Client: The target is an anti-sigma factor antagonist from Verrucomicrobiota, with this sequence: MKIEHDGTNLRVSEIGELNAVNASQFRDEVRAAMPRTPTSIEIDLTDTKFVDSSGLGALFALYKAANHSRDGVTLRLLNPRPPIQQLFELTQLHQLYEIARR

The starting binder is this nanobody: QVQLQESGGGLVQAGGSLRLSCAASGIIFNIIVMAWYRQTPGKQRERIAIIIGPEFTLYVDSVKGRFTISRDDAKNTMYLQMNSLIPEDTAVYYCNLLQTEGGDPEEFWGRGTQVTVSS

How does it sit?

Consultant: Mostly against target helices. Numbering each chain sequentially, the binder's CDR2 lays Ile52, Phe56 and Leu58 around target Phe60. In CDR3, Leu98, Pro105 and Glu107 meet target Leu90, while CDR1's Ile32 and Val33 reach target Ser53, Leu87 and Thr91. Framework Arg47 hydrogen-bonds to the target's Thr91 backbone. All structures and outcomes here are computed predictions, plausible but unconfirmed by measurement. Each mutant is compared with the template, the best design so far.

Client: What about G53T, F56V and P105A together?

Consultant: Binder Gly53 grazes target Ser53, Phe56 lies against target Phe60, Ala61 and Lys64, and Pro105 against target Gln86 and Leu90. The combination is predicted to be harmful, with no reliable pose. Losing proline's contacts and rigidity may matter, but the replacements cannot be separated.

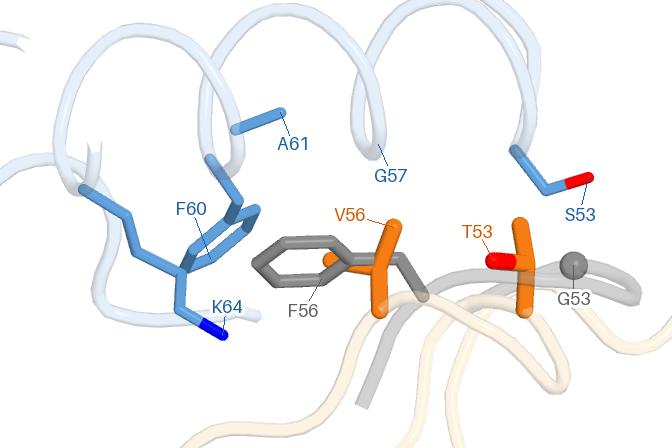
F56V and G53T near target Ser53, Phe60 and Lys64, with old side chains gray, new ones orange and target residues blue. The close-ups each come from a single predicted structure, whose polar contacts are dashed; only those that persist from model to model count as bonds in the text.

Client: And F56Y with L98F?

Consultant: Binder Phe56 covers the target's Phe60 patch, and Leu98 rests on target Leu87 and Leu90. This mutant is predicted to be harmful, and its placement is uncertain. Both side chains grow, so crowding is possible at either site.

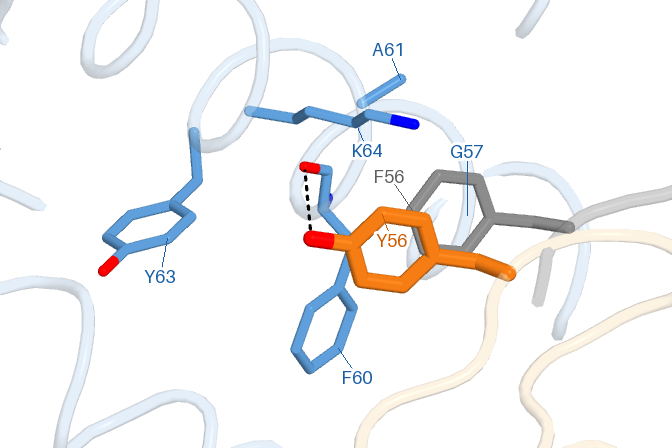
F56Y beside target Phe60, Ala61 and Lys64.

Client: How do I52R and G53A fare?

Consultant: Binder Ile52 nestles against target Ser53, Leu56 and Phe60, while Gly53 only brushes that serine. The prediction is very harmful, with no dependable pose. Arginine would bring a charge into a largely hydrophobic patch, a plausible cause, though alanine may contribute.

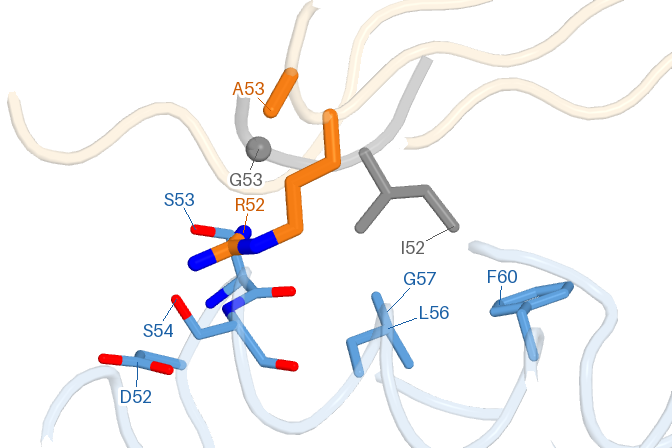
I52R and G53A, laid onto the template's pose, near target Ser53, Leu56 and Phe60.

Client: Suppose we combine I52Y, L98Q and D104Q.

Consultant: Binder Ile52 and Leu98 each contact target leucines, and Asp104 skims target Pro83. Together the replacements are predicted to be severely harmful, and the complex is unresolved. Exchanging two aliphatic side chains for a bulky ring and a polar amide could spoil both patches.

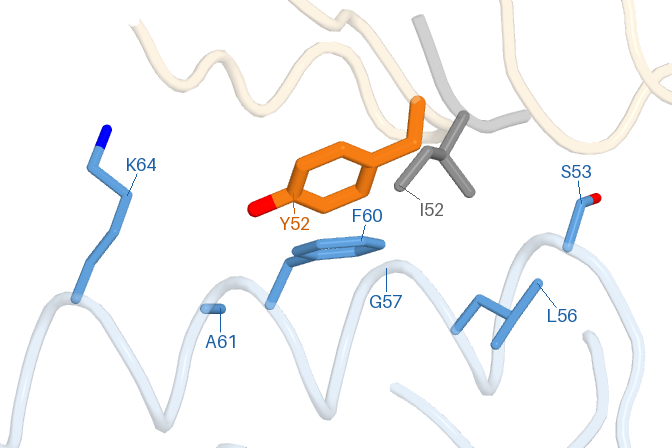
I52Y among target Ser53, Leu56 and Phe60.

Client: What of E55L with L98M?

Consultant: Binder Glu55, in CDR2, has no lasting target contact, whereas Leu98 meets target Leu87 and Leu90. The pair is predicted to be harmful. No trustworthy pose emerges, so contacts cannot explain it; flexible methionine may fit less well than a branched side chain.

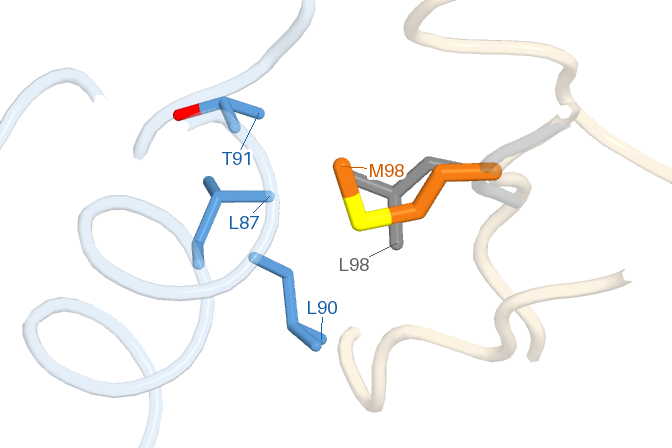
L98M near target Leu87, Leu90 and Thr91.

Client: And F56V with E106T?

Consultant: Binder Phe56 spans target Phe60, Ala61 and Lys64, and Glu106 makes no stable contact. These are predicted to be harmless, about level with the template, which stays. Val56 settles on target Gly57, Thr106 remains free, and binder Thr57 gains a backbone hydrogen bond to target Lys64. Binder Ile52 loses target Ser53, and Glu107 loses target Leu90. Gains and losses may cancel, and the ring appears dispensable.

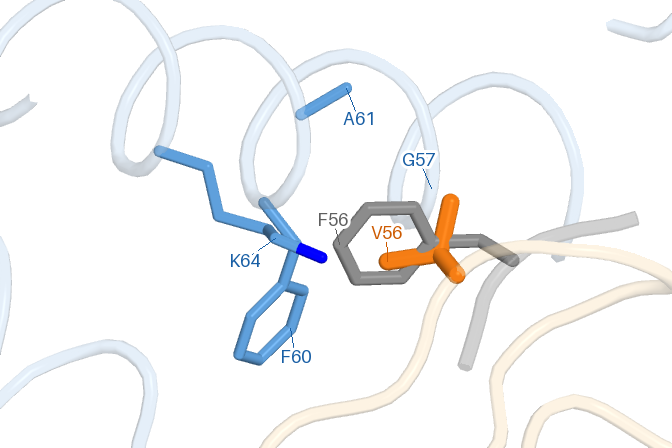
F56V beside target Gly57, Phe60 and Lys64.

Client: What happens with I52Y, G103V and E107K?

Consultant: Binder Ile52 sits against target Ser53, Leu56 and Phe60, Gly103 grazes target Pro83, and Glu107 leans on target Leu90. The set is predicted to be harmful and has no convincing pose. Every larger residue at binder position 52 has fared poorly, hinting at limited room, though always alongside other changes.

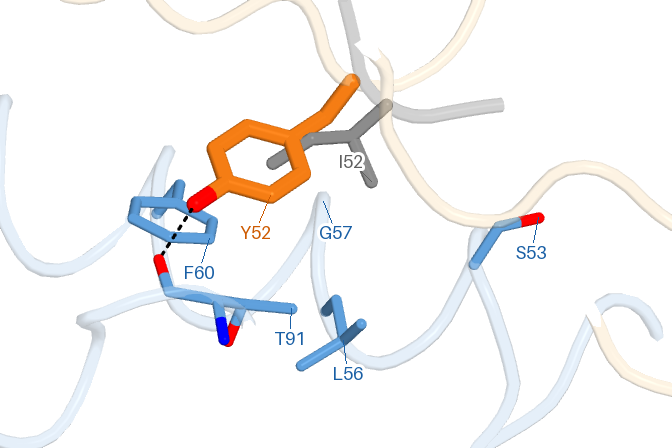
I52Y near target Leu56, Gly57 and Phe60.

Client: How about I32S and L98W?

Consultant: Binder Ile32 touches target Ser53 and Leu87, and Leu98 shares that leucine. This mutant is predicted to be strongly harmful, with no clear placement. Serine removes hydrophobic surface and tryptophan adds considerable bulk, so both might disturb packing around target Leu87.

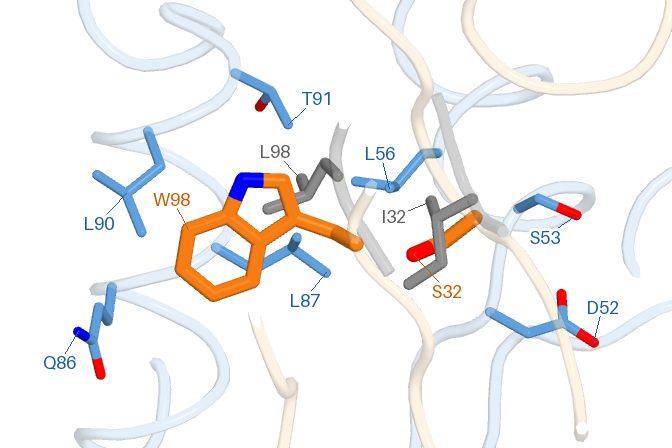
L98W and I32S around target Ser53, Leu87 and Leu90.

Client: And L58F with G103A?

Consultant: Binder Leu58 rests on target Phe60, and Gly103 lightly touches target Pro83. The predicted effect is harmful, and the pose is unreliable. A ring may fit poorly against the target's phenylalanine, or alanine may restrict CDR3.

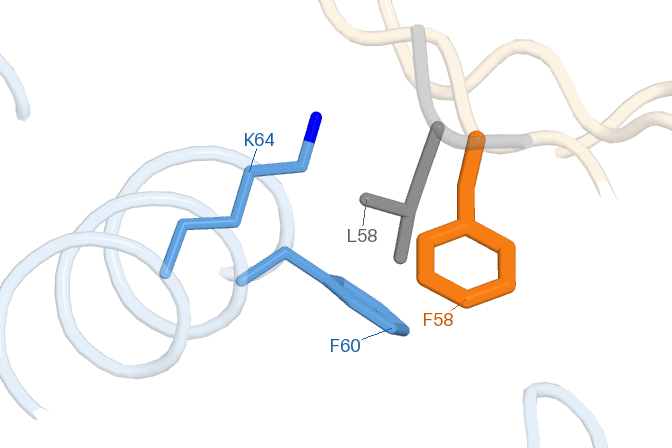
L58F beside target Phe60 and Lys64.

Client: What do G103R and D104R do?

Consultant: Binder Gly103 and Asp104 both just reach target Pro83. The change is predicted to be harmless but no advance, so the template stands. Arg103 hydrogen-bonds to the target's Lys49 backbone and lies on its Phe50, Arg104 finds no regular partner, and binder Leu98 loses target Leu87. This part of the loop seems exposed enough to accept long, charged side chains.

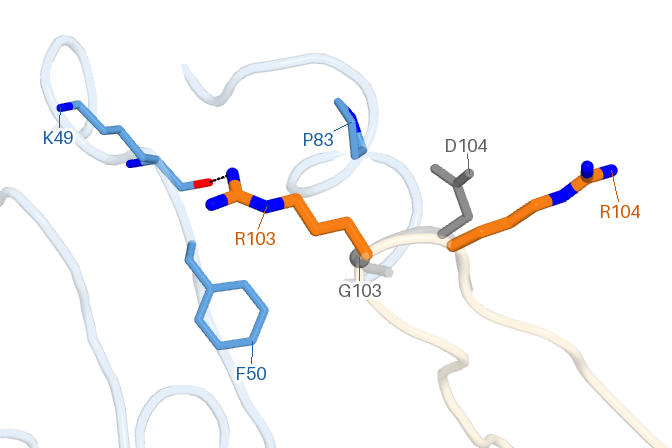
G103R and D104R near target Lys49, Phe50 and Pro83.

Client: And L98F with D104N?

Consultant: Binder Leu98 contacts target Leu87 and Leu90, while Asp104 borders target Pro83. These are predicted to be harmful, leaving no credible pose. Since binder position 104 tolerated arginine, suspicion falls on the phenylalanine, without proof.

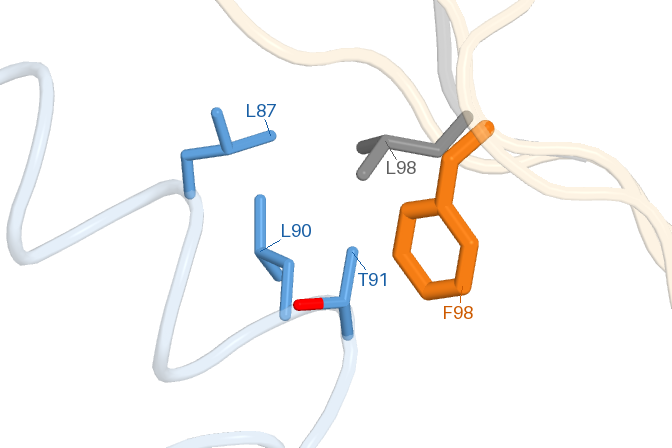
L98F near target Leu87, Leu90 and Thr91.

Client: What about I31G, E101S and G102P?

Consultant: None of binder Ile31, Glu101 or Gly102 holds a consistent target contact. The trio is predicted to be helpful and becomes the template. Pro102 packs against target Phe50, which Ser101 brushes, and Gly31 grazes target Ser53. Binder Thr100 gains target Asp52 and Leu87, and Pro105 also gains that leucine, although Ile32 loses target Ser53 and Glu107 loosens from target Leu90. Proline may brace the loop while offering a nonpolar face to the aromatic ring, but the credit is shared.

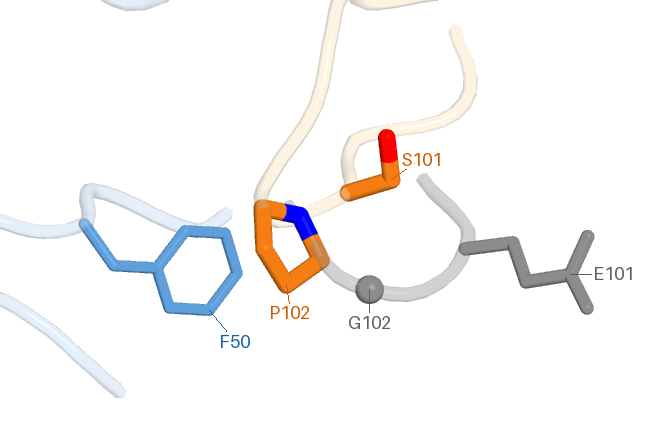
G102P and E101S beside target Phe50, with the old binder laid onto the new pose.

Client: From there, what do L58A and E107L do?

Consultant: Binder Leu58 now only skims target Phe60, as Glu107 does target Leu90. The pair is predicted to be harmful. Leu107 packs against that leucine, but Ala58 loses touch with the target. Perhaps even light cover from Leu58 matters, or the glutamate helps in ways contacts do not show.

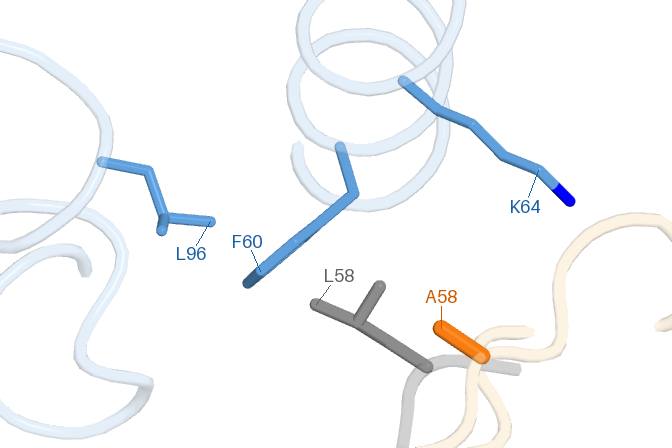
L58A near target Phe60, Lys64 and Leu96.

Client: And G31F with P102D?

Consultant: Binder Gly31 grazes target Ser53, and Pro102 lies on target Phe50. This mutant is predicted to be very harmful. Phe31 presses against the serine, but Asp102 scarcely reaches the ring; binder Thr100 loses target Asp52, and Pro105 loses target Leu87. Reversing two earlier gains suggests that CDR3's seating depends on the proline, on room at position 31, or both.

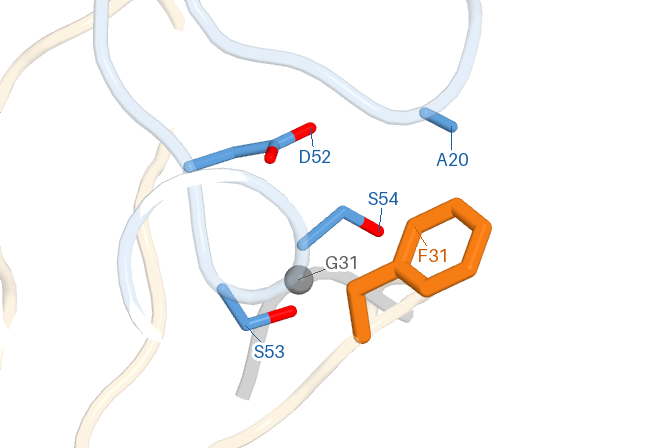
G31F near target Asp52, Ser53 and Ser54.

Client: How do G53T and L98I fare?

Consultant: Binder Gly53 now has no persistent contact, and Leu98 sits on target Leu87 and Leu90. The replacements are predicted to be helpful, and both enter the template. Thr53 brushes target Ser53 and Ser54, Ile98 lies against target Leu90 and Thr91, and binder Glu107 regains target Leu90. Isoleucine keeps leucine's size and hydrophobicity but branches nearer the backbone, which may suit this helix. Threonine's share is unknown.

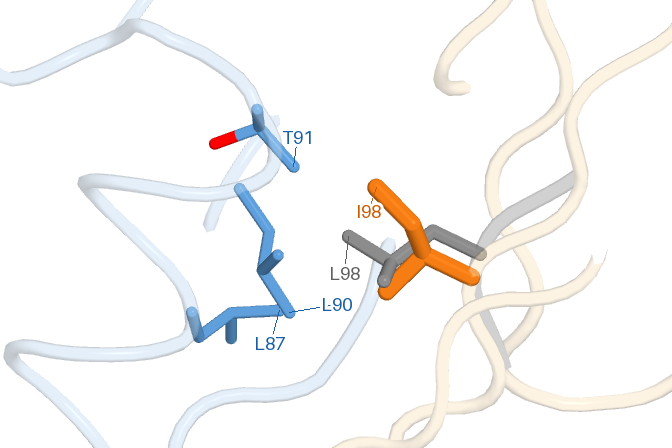
L98I beside target Leu87, Leu90 and Thr91.

Client: What about F56V with D104V?

Consultant: Binder Phe56 now rests only on target Ala61, and Asp104 skims target Pro83 and Gln86. Predicted to be helpful, this mutant becomes the template. Val56 moves onto target Gly57, and Val104 keeps the same light contacts. A compact side chain may nestle where glycine leaves the helix open. Yet F56V brought no gain in earlier combinations, so the new background or the removal of aspartate's charge may matter.

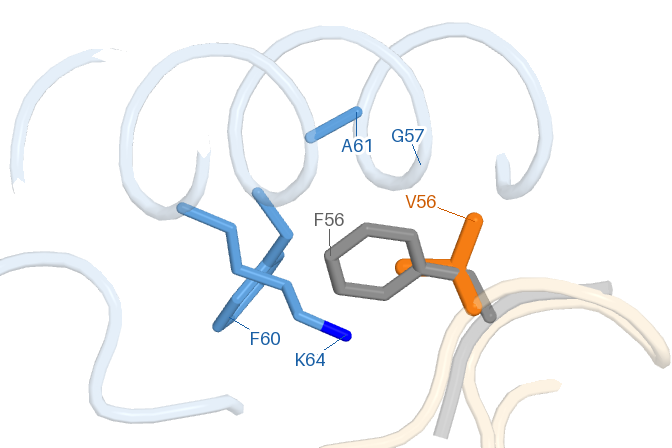
F56V near target Gly57, Phe60 and Ala61.

Client: And T100S with G103E?

Consultant: Binder Thr100 contacts target Asp52 and Leu87, and Gly103 grazes target Pro83. The outcome is predicted to be harmful, so the template is kept. Ser100 retains the leucine but trades the aspartate for target Phe50, while Glu103 still only brushes the proline. Losing threonine's methyl may loosen the fit, or the added charge may be unwelcome.

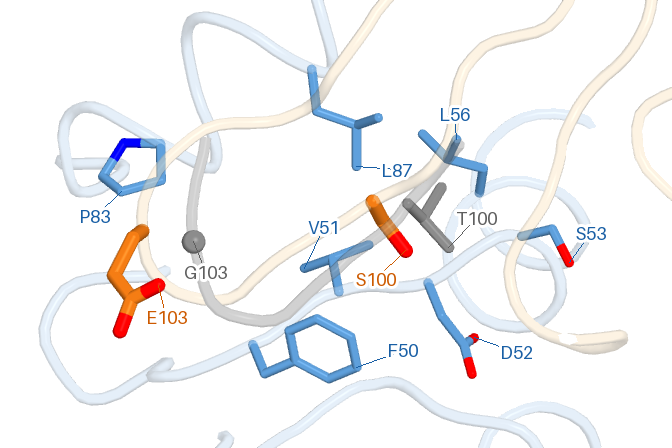
T100S and G103E around target Phe50, Asp52, Pro83 and Leu87.

Client: Which design is best overall?

Consultant: The one carrying I31G, G53T, F56V, L98I, E101S, G102P and D104V. It is predicted to be far better than the start, with a confidently modelled interface. Its sequence is: QVQLQESGGGLVQAGGSLRLSCAASGIIFNGIVMAWYRQTPGKQRERIAIIITPEVTLYVDSVKGRFTISRDDAKNTMYLQMNSLIPEDTAVYYCNLIQTSPGVPEEFWGRGTQVTVSS

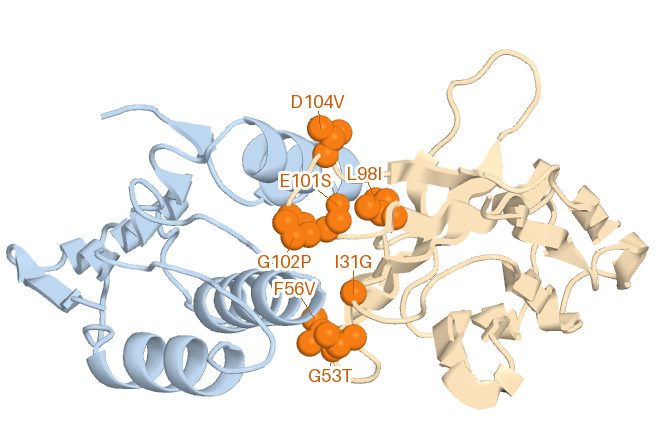
The whole final complex, with the target pale blue, the binder pale orange and side chains differing from the start as orange spheres.

Client: So what does this target want?

Consultant: The predictions favor compact, mostly nonpolar side chains on two helical patches. On one, binder Ile52 meets target Leu56 and Phe60, Val56 meets target Gly57, and Leu58 covers target Phe60 and Lys64. On the other, binder Ile98, Thr100, Pro105 and Glu107 spread across target Leu87, Leu90 and Thr91. Hydrogen bonds complete the fit: binder Arg47 to the target's Thr91 backbone, Tyr37 to target Gln92, and the Thr57 backbone to target Lys64.

Binder Gly31 and Pro102 are favored as well, perhaps for loop shape, since neither is a firm contact in the final model. Positions 103 and 104 seem more forgiving. The predictions argue against bulk or charge at binder position 52, aromatic, polar or unbranched residues at 98, and either alanine or phenylalanine at 58. Since every mutant combines replacements, these preferences remain inferences.